Swapping nanobody side chains against a flavin reductase-like protein

The target is a flavin reductase-like domain-containing protein from Pseudomonadota: MEFDTRSLRDALGLFVTGVTVITARNEAGVPFGVTANSFNSVSMDPPLILWSLSRASRNVSAFKKAEHFCVHILRENQQELSRRFAMSDIDKFEGMEFEPGAGGVPILPGSAARLECRTYAQHDGGDHVIFLGEVIRIAADHDARPLLFHGGRYAVLSDTINS

The starting nanobody, numbered sequentially along its chain: QVQLQESGGGLVQAGGSLRLSCAASGTIFEDSPYGWYRQAPGKERELVASIISEDFTYYADSVKGRFTISRDNAKNTVYLQMNSLKPEDTAVYYCAVVEPDPYSLDDYKQYWGQGTQVTVSS

Structure prediction before any mutation:
């Protein structure tokens, strides 16, 4: 059995994910960030997470040099923020308020959770780079409902199975 | 499978107006972002305007206040209203639509139209 790229992408899209916006500063201190849904946990000791970024991204070189980054787990009503940070060729931070986090990285308001990370390692992932981060600070709103991505569409949680 | 057809270009005097249209056909998600790009001779293609969602648009600094992007979902058409045109706006204008990958938010595809020439005479 052979498969084409579209069939693989469709099959992978059945796996529902949360949505993140990941922020950092480049060597000139300029803030940058991207939307990603490749986030996953890795380890508790040390506390590690991973995410991956396409080598075609304009941000990949800056992320490879960043010593810190922040992962924002998006809330169900943050679709516009997700779309904004998924775009290329725009000033994503224009008109935005944000606070400095660990290493001075932008902390965006309103997320369901944020994980401030020190870059731990980077690995070759084919047409992506895999980034590992060591979590050094967290904040979470445990009542928040997350933004989901499934089959190329944003979604929200329904009811929990045992609630 | 997605096809985009631009129209509305032409020759116009400085200070004049044009309205570009981008008609989309094929399978497109209703809420896909669209962008207008332009490429002048000897220059790289640059983003001019994007409509990212119904309530969120982006404009390059060089066109802010003069250009307006809008969408008519019933006609699968995106427009670029260009006012107060300047000779430096002369370029081939391209429409593009972004289709998010079914599995990945950072592996999106852009589909491009054939382009329409805009020439602004002084």
């Amino acid at each position: 059995m052979e498969f084409d790229t579209r069939s693989l992408r469709d099959a992978l899209g059945l796996f529902v994910t949360g949505v993140t916006v990941i922020t950092a500063r480049n060597e000139a201190g300029v803030p940058f960030g991207v939307t990603a849904n490749s986030f996953n946990s890795v380890s508790m000791d040390p506390p590690l997470i991973l995410w991956s970024l396409s080598r075609a991204s304009r941000n990949v070189s800056a992320f490879k040099k960043a010593e810190h980054f922040c992962v924002h787990i998006l809330r169900e009503n943050q679709q516009e923020l997700s779309r904004r940070f998924a775009m290329s060729d725009i000033d994503k931070f224009e008109g935005m308020e944000f606070e400095p986090g660990a290493g001075g990285v932008p902390i965006l308001p309103g997320s369901a959770a944020r994980l401030e990370c020190r870059t731990y390692a980077q690995h070759d992932g084919g047409d992506h780079v895999i980034f590992l981060g060591e979590v050094i600070r967290i904040a979470a709103d445990h009542d928040a409902r997350p933004l989901l991505f499934h089959g190329g569409r944003y979604a929200v949680l329904s009811d929990t199975i045992n609630s | 499978q997605v096809q985009l057809q631009e129209s509305g270009g032409g020759l116009v005097q400085a200070g004049g107006s044009l309205r570009l249209s981008c008609a989309a056909s094929g399978t497109i998600f209703e809420d896909s972002p669209y962008g207008w790009y332009r490429q002048a001779p000897g220059k790289e293609r640059e983003l001019v305007a994007s409509i990212i969602s119904e309530d969120f648009t982006y404009y390059a600094d060089s066109v802010k206040g003069r250009f307006t992007i809008s969408r008519d979902n019933a006609k699968n058409t995106v427009y670029l209203q260009m006012n107060s045109l300047k000779p430096e706006d002369t370029a081939v204008y391209y429409c593009a639509v972004v289709e998010p990958d079914p599995y990945s938010l950072d592996d999106y595809k852009q589909y491009w139209g054939q382009g329409t020439q805009v020439t602004v005479s002084s």

All structures and outcomes here are computed predictions, with no lab measurement behind them.

1. Q: In the binder's CDR3, P100 has no steady target contact and Y108 hydrogen-bonds to target S88. Could P100L/Y108L give a tighter hold? A: Yes, a tighter hold is predicted. L100 grazes target G152 and L108 grazes target A86, while binder P102 and D107 gain packing on target G151 and S54. The loop may settle better, though neither swap can be credited alone. This mutant becomes the template for further swaps.

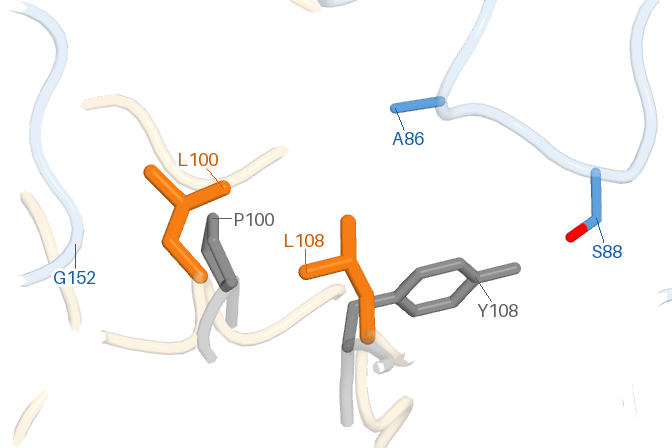
P100L/Y108L near target A86, S88 and G152, with old side chains gray, new ones orange and target residues blue. Only one of the repeated predictions is pictured each time, with dashes for its possible hydrogen bonds; the text goes by what most predictions agree on, which may be fewer bonds.

2. Q: Binder D101, in CDR3, packs against target R9 and forms a salt bridge with it. Does D101T improve binding over the template? A: No, predicted binding declines. T101 only brushes target F149 and G152, and the packing just gained by binder P102 and D107 disappears. Neutral threonine cannot replace the charge pair, which probably helps position the loop.

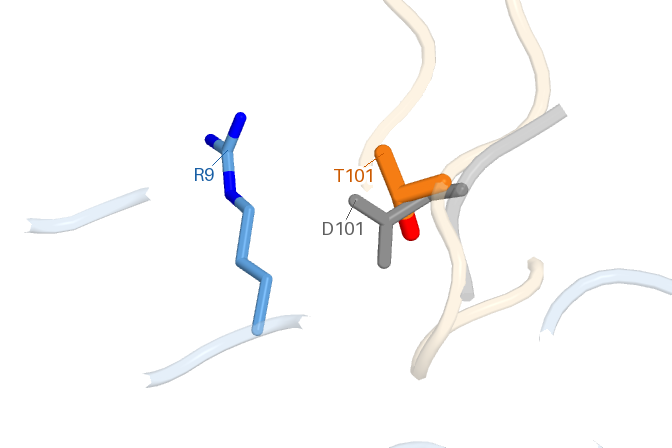
D101T beside target R9.

3. Q: Binder F56, in CDR2, rests on target R84. In CDR3, L105 nestles among target V19, T35, N37, F149 and Y154, its backbone hydrogen-bonded to N37. Does F56Y/L105Q push affinity up or down? A: Far down, by prediction, with no reliable placement on the target. A polar amide in leucine's largely hydrophobic pocket is a plausible cause, but the swaps are not separated here.

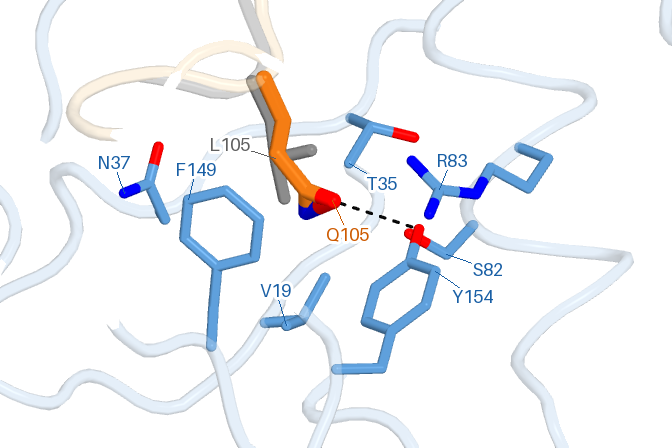
L105Q among target V19, T35, N37, F149 and Y154.

4. Q: Binder F29, in CDR1, skims target R153. In CDR3, D106 packs on target L53 and hydrogen-bonds to the backbone of target S54. Is F29E/D106N favourable or unfavourable for binding? A: Strongly unfavourable in the model, which finds no convincing complex. Asparagine may accept that hydrogen bond less well than aspartate, but losing the F29 ring could equally be responsible.

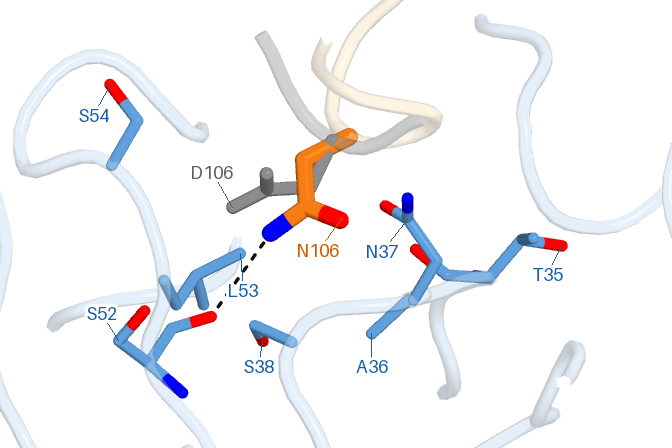
D106N near target S52, L53 and S54.

5. Q: Binder I52, in CDR2, lies against target R83 and M87, while F29 has its light contact with target R153. How should F29L/I52L rank against the template? A: Far below it in predicted binding, with the docking left uncertain. Both positions stay hydrophobic, so shape may matter at one or both.

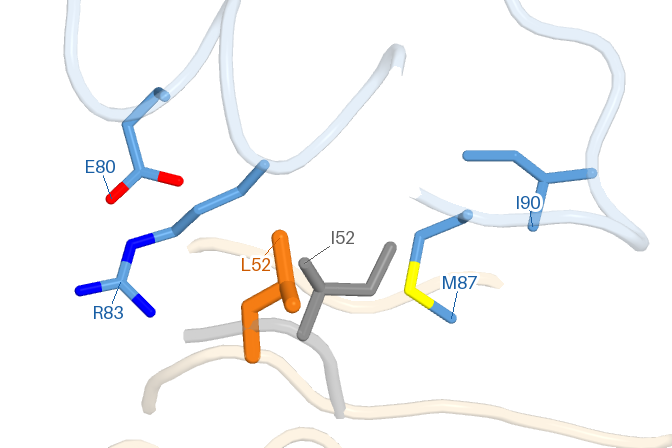
I52L laid onto the template's pose, near target E80, R83, M87 and I90.

6. Q: Binder Y103, in CDR3, packs on target R9 and L12, and its backbone hydrogen-bonds to target N37. Does Y103N compromise binding? A: Yes, severely in the prediction, and no dependable pose remains. Small, polar asparagine probably cannot cover the leucine and the arginine's stalk as a ring does.

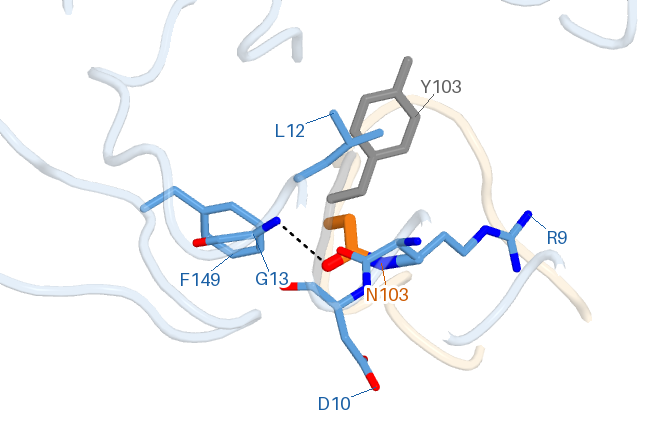
Y103N near target R9, L12 and F149.

7. Q: Back in CDR1, binder F29 only grazes target R153. Could F29Y tighten the hold? A: No, a much looser hold is predicted, without a trustworthy pose. So faint a contact does not explain the cost of one added hydroxyl. This sensitivity also means that the F29 swaps might account for mutants 4 and 5.

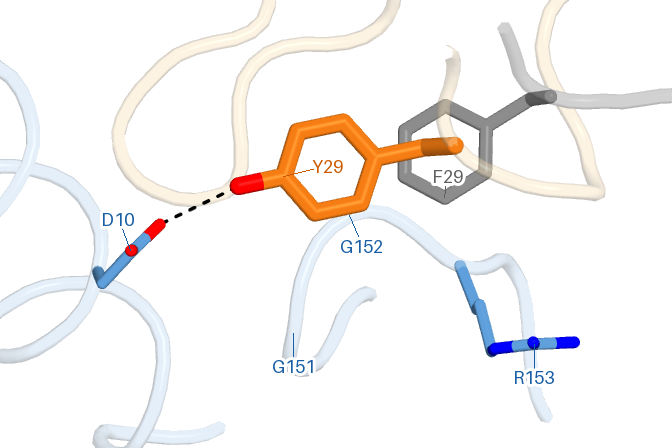
F29Y near target G151, G152 and R153.

8. Q: Binder S53, in CDR2, brushes target E80 and R83, and L105 fills the pocket around target V19, F149 and Y154. Does S53Q/L105T bind better than the template? A: No, computed binding declines sharply, and the binder's position is unresolved. Shorter, more polar threonine may underfill the pocket, though the larger side chain at 53 could contribute.

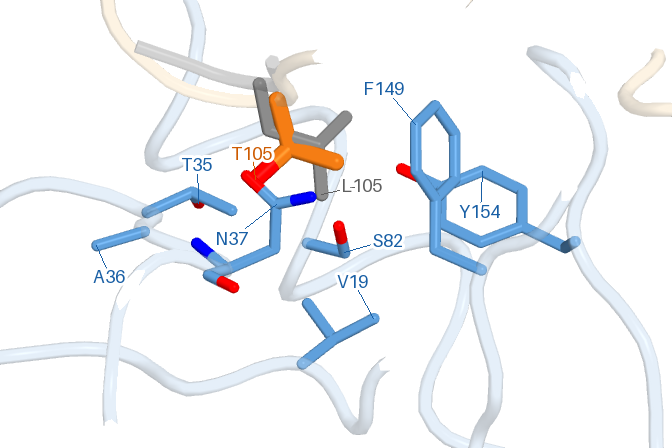
L105T among target V19, T35, N37, F149 and Y154.

9. Q: Binder V98, in CDR3, makes no lasting contact with the target. Does V98W move affinity up or down? A: Up, the model predicts. W98 packs on target M87 and hydrogen-bonds to target S88, so the indole seems to span a gap that valine cannot. Binder I28 and D31 gain packing and a salt bridge, respectively, with target R153, while binder F56 and P102 lose some packing. This mutant is the new template.

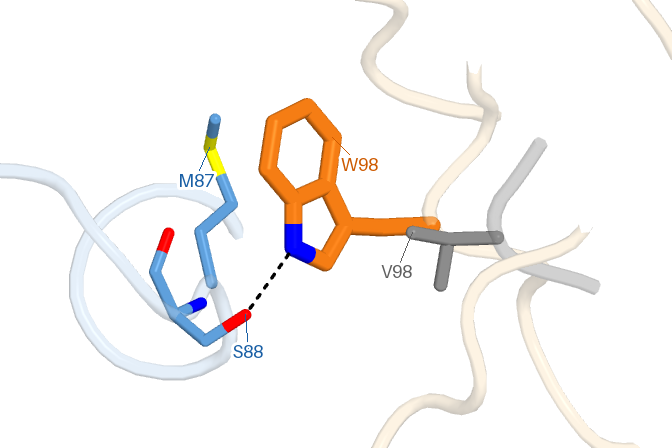
V98W beside target M87 and S88.

10. Q: Binder L105 still contacts target V19, T35, N37, F149 and Y154. Is L105Q alone favourable or unfavourable? A: Unfavourable for predicted binding. Q105 keeps the backbone bond to target N37 and adds a hydrogen bond to Y154, but no longer packs on V19 or N37. Binder I28 and L47 also lose packing. The new bond apparently does not repay burying an amide in place of leucine.

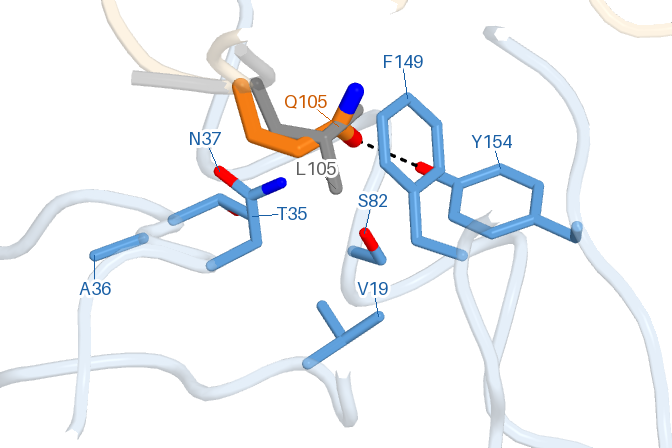
L105Q among target V19, T35, N37, F149 and Y154.

11. Q: Binder I28, in CDR1, leans on target R153, and Y58, in CDR2, hydrogen-bonds to target R84. Where does I28N/Y58Q rank against the template? A: Above it in predicted binding. N28 merely skims target R153, whereas Q58 hydrogen-bonds to the backbone of target D91 and packs on D91 and E94. Binder L47, in the framework, gains packing on target I90. A flexible amide plausibly suits this polar loop, although the gain belongs to the pair. Both swaps join the template.

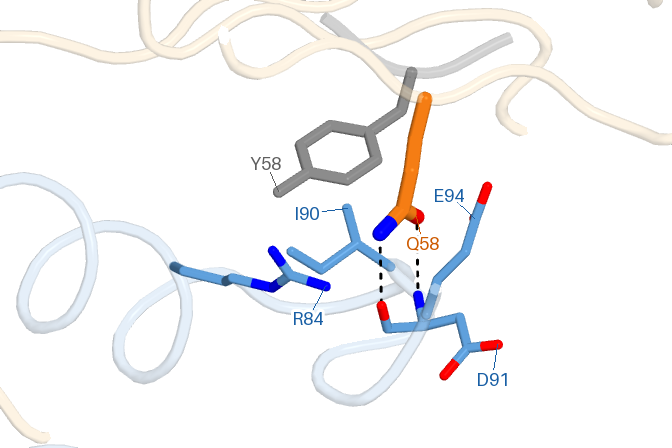
Y58Q near target R84, I90, D91 and E94.

12. Q: Binder Y103 covers target R9 and L12, with a backbone bond to target N37, and L108 packs on target A86. Does Y103F/L108D compromise binding? A: Yes, the model expects weaker binding. F103 keeps that packing and reaches target H128, but the N37 bond is gone. D108 leaves A86 and just grazes target S88, and binder K109 comes near the like-charged target R9. Either the lost bond or a charge replacing nonpolar packing could be the cause.

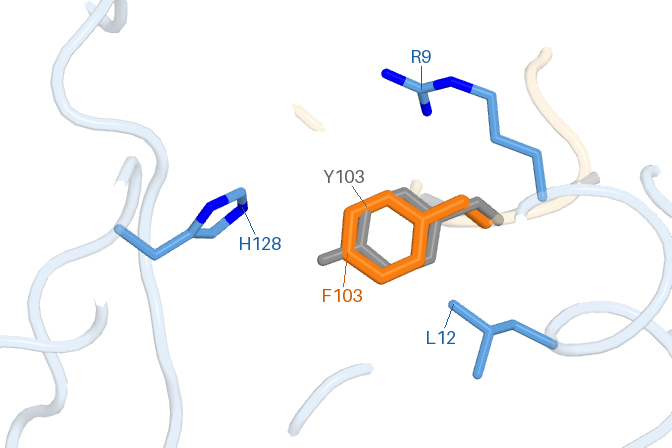
Y103F near target R9, L12 and H128.

13. Q: Binder F56 now rests on target E80. Could F56V strengthen the hold? A: No, the predicted hold stays similar. V56 still packs on E80, joined by binder S53, while binder Y37 loses its packing on target D89. The ring appears dispensable, and the template stays as it is.

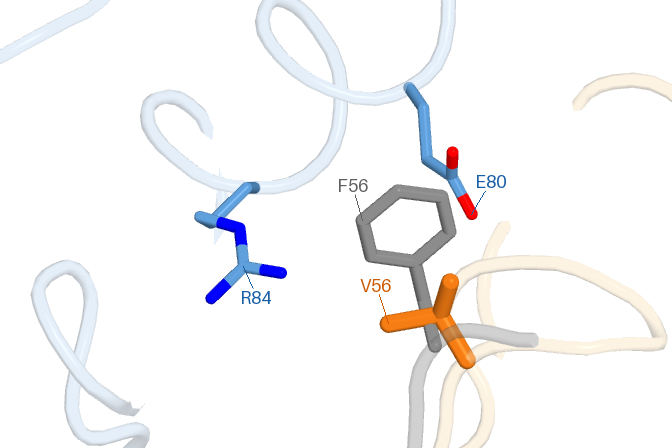
F56V near target E80 and R84.

14. Q: Binder P33, in CDR1, sits against target R83 and M87. Does P33L improve on the template? A: No, modelled binding declines. L33 touches the same two residues. Binder Y37 loses packing on target D89, but that also happens in mutant 13 at no evident cost. The contacts leave this unexplained, though proline's rigidity may help shape CDR1.

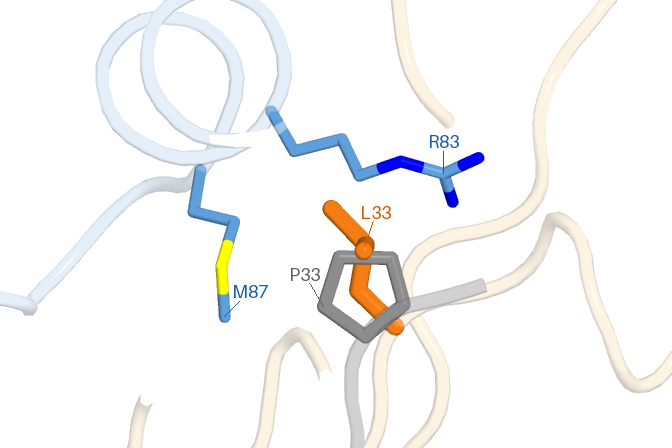
P33L against target R83 and M87.

15. Q: Binder I52 packs on target E80, R83, R84 and M87, while D106 touches target L53 and bonds to the S54 backbone. Does I52Y/D106P send affinity up or down? A: A long way down, as computed. Y52 hydrogen-bonds to target R83 but loses R84 and M87. P106 packs on target T35, A36 and L53, yet its side chain cannot make the S54 bond. Binder Q58 also loses packing on target D91. These losses seem to outweigh the new contacts, with each swap's share unknown.

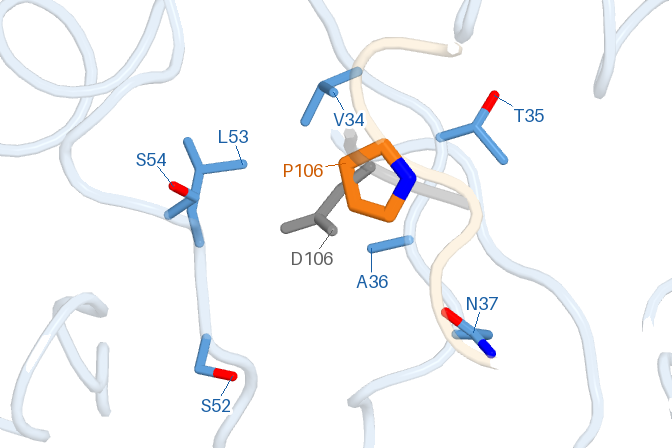
D106P near target T35, A36, L53 and S54.

16. Q: Binder F56 contacts target E80, and L108 contacts target A86. Is F56W/L108I favourable or unfavourable? A: Neither; it looks neutral in the prediction. W56 shifts onto target R84 and I90, and I108 only brushes A86. Binder K64 gains a salt bridge with target E94, while binder K109 approaches the positive target R9. Gains and losses may cancel, and the template is unchanged.

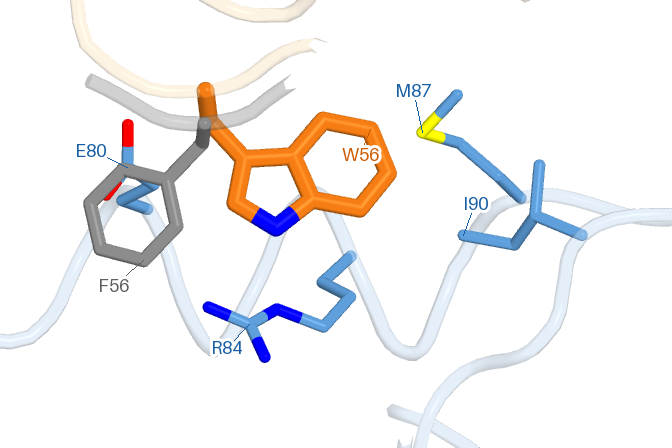
F56W near target E80, R84, M87 and I90.

The best design is mutant 11, which carries I28N/Y58Q/V98W/P100L/Y108L. Its interface is modelled with confidence, and its predicted binding is far better than the starting nanobody's.

Its sequence is: QVQLQESGGGLVQAGGSLRLSCAASGTNFEDSPYGWYRQAPGKERELVASIISEDFTQYADSVKGRFTISRDNAKNTVYLQMNSLKPEDTAVYYCAVWELDPYSLDDLKQYWGQGTQVTVSS

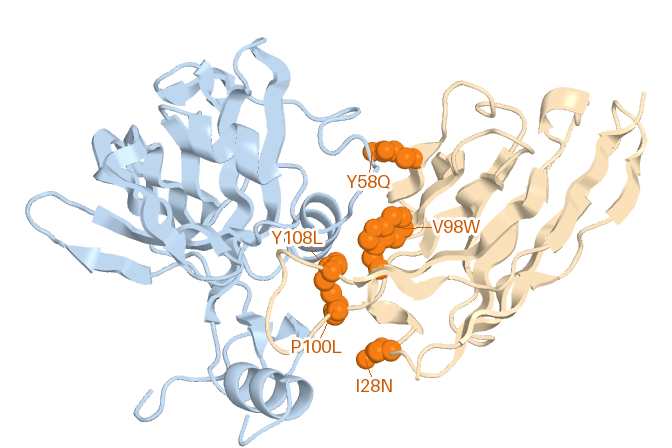
The final complex, with the target pale blue, the binder pale orange and the side chains that differ from the start as orange spheres.

What does this target want from a binder? In CDR3, the predictions favor an acid at 101 to pair with target R9, tyrosine at 103 over target R9 and L12, and leucine at 105 in the pocket of target V19, F149 and Y154. Tryptophan at 98 adds packing on target M87 and a bond to S88. Binder D106, bonded to the target's S54 backbone, looks worth keeping, though it is only ever swapped alongside another residue.

Elsewhere, the favored design sets binder P33 and I52 against target R83 and M87, and pairs binder D31 with target R83 and R153. Binder Y37, L47 and Q58 meet the target loop from D89 to E94. The support for N28, Q58, L100 and L108 in the binder comes from paired swaps, while position 56 appears to accept both small and large hydrophobic side chains.

The predictions argue against neutralizing binder position 101, putting a small polar residue at 103, making 105 polar or replacing P33 with leucine. They also favor leaving binder F29 alone: despite its faint contact, every mutant that changes it fares far worse.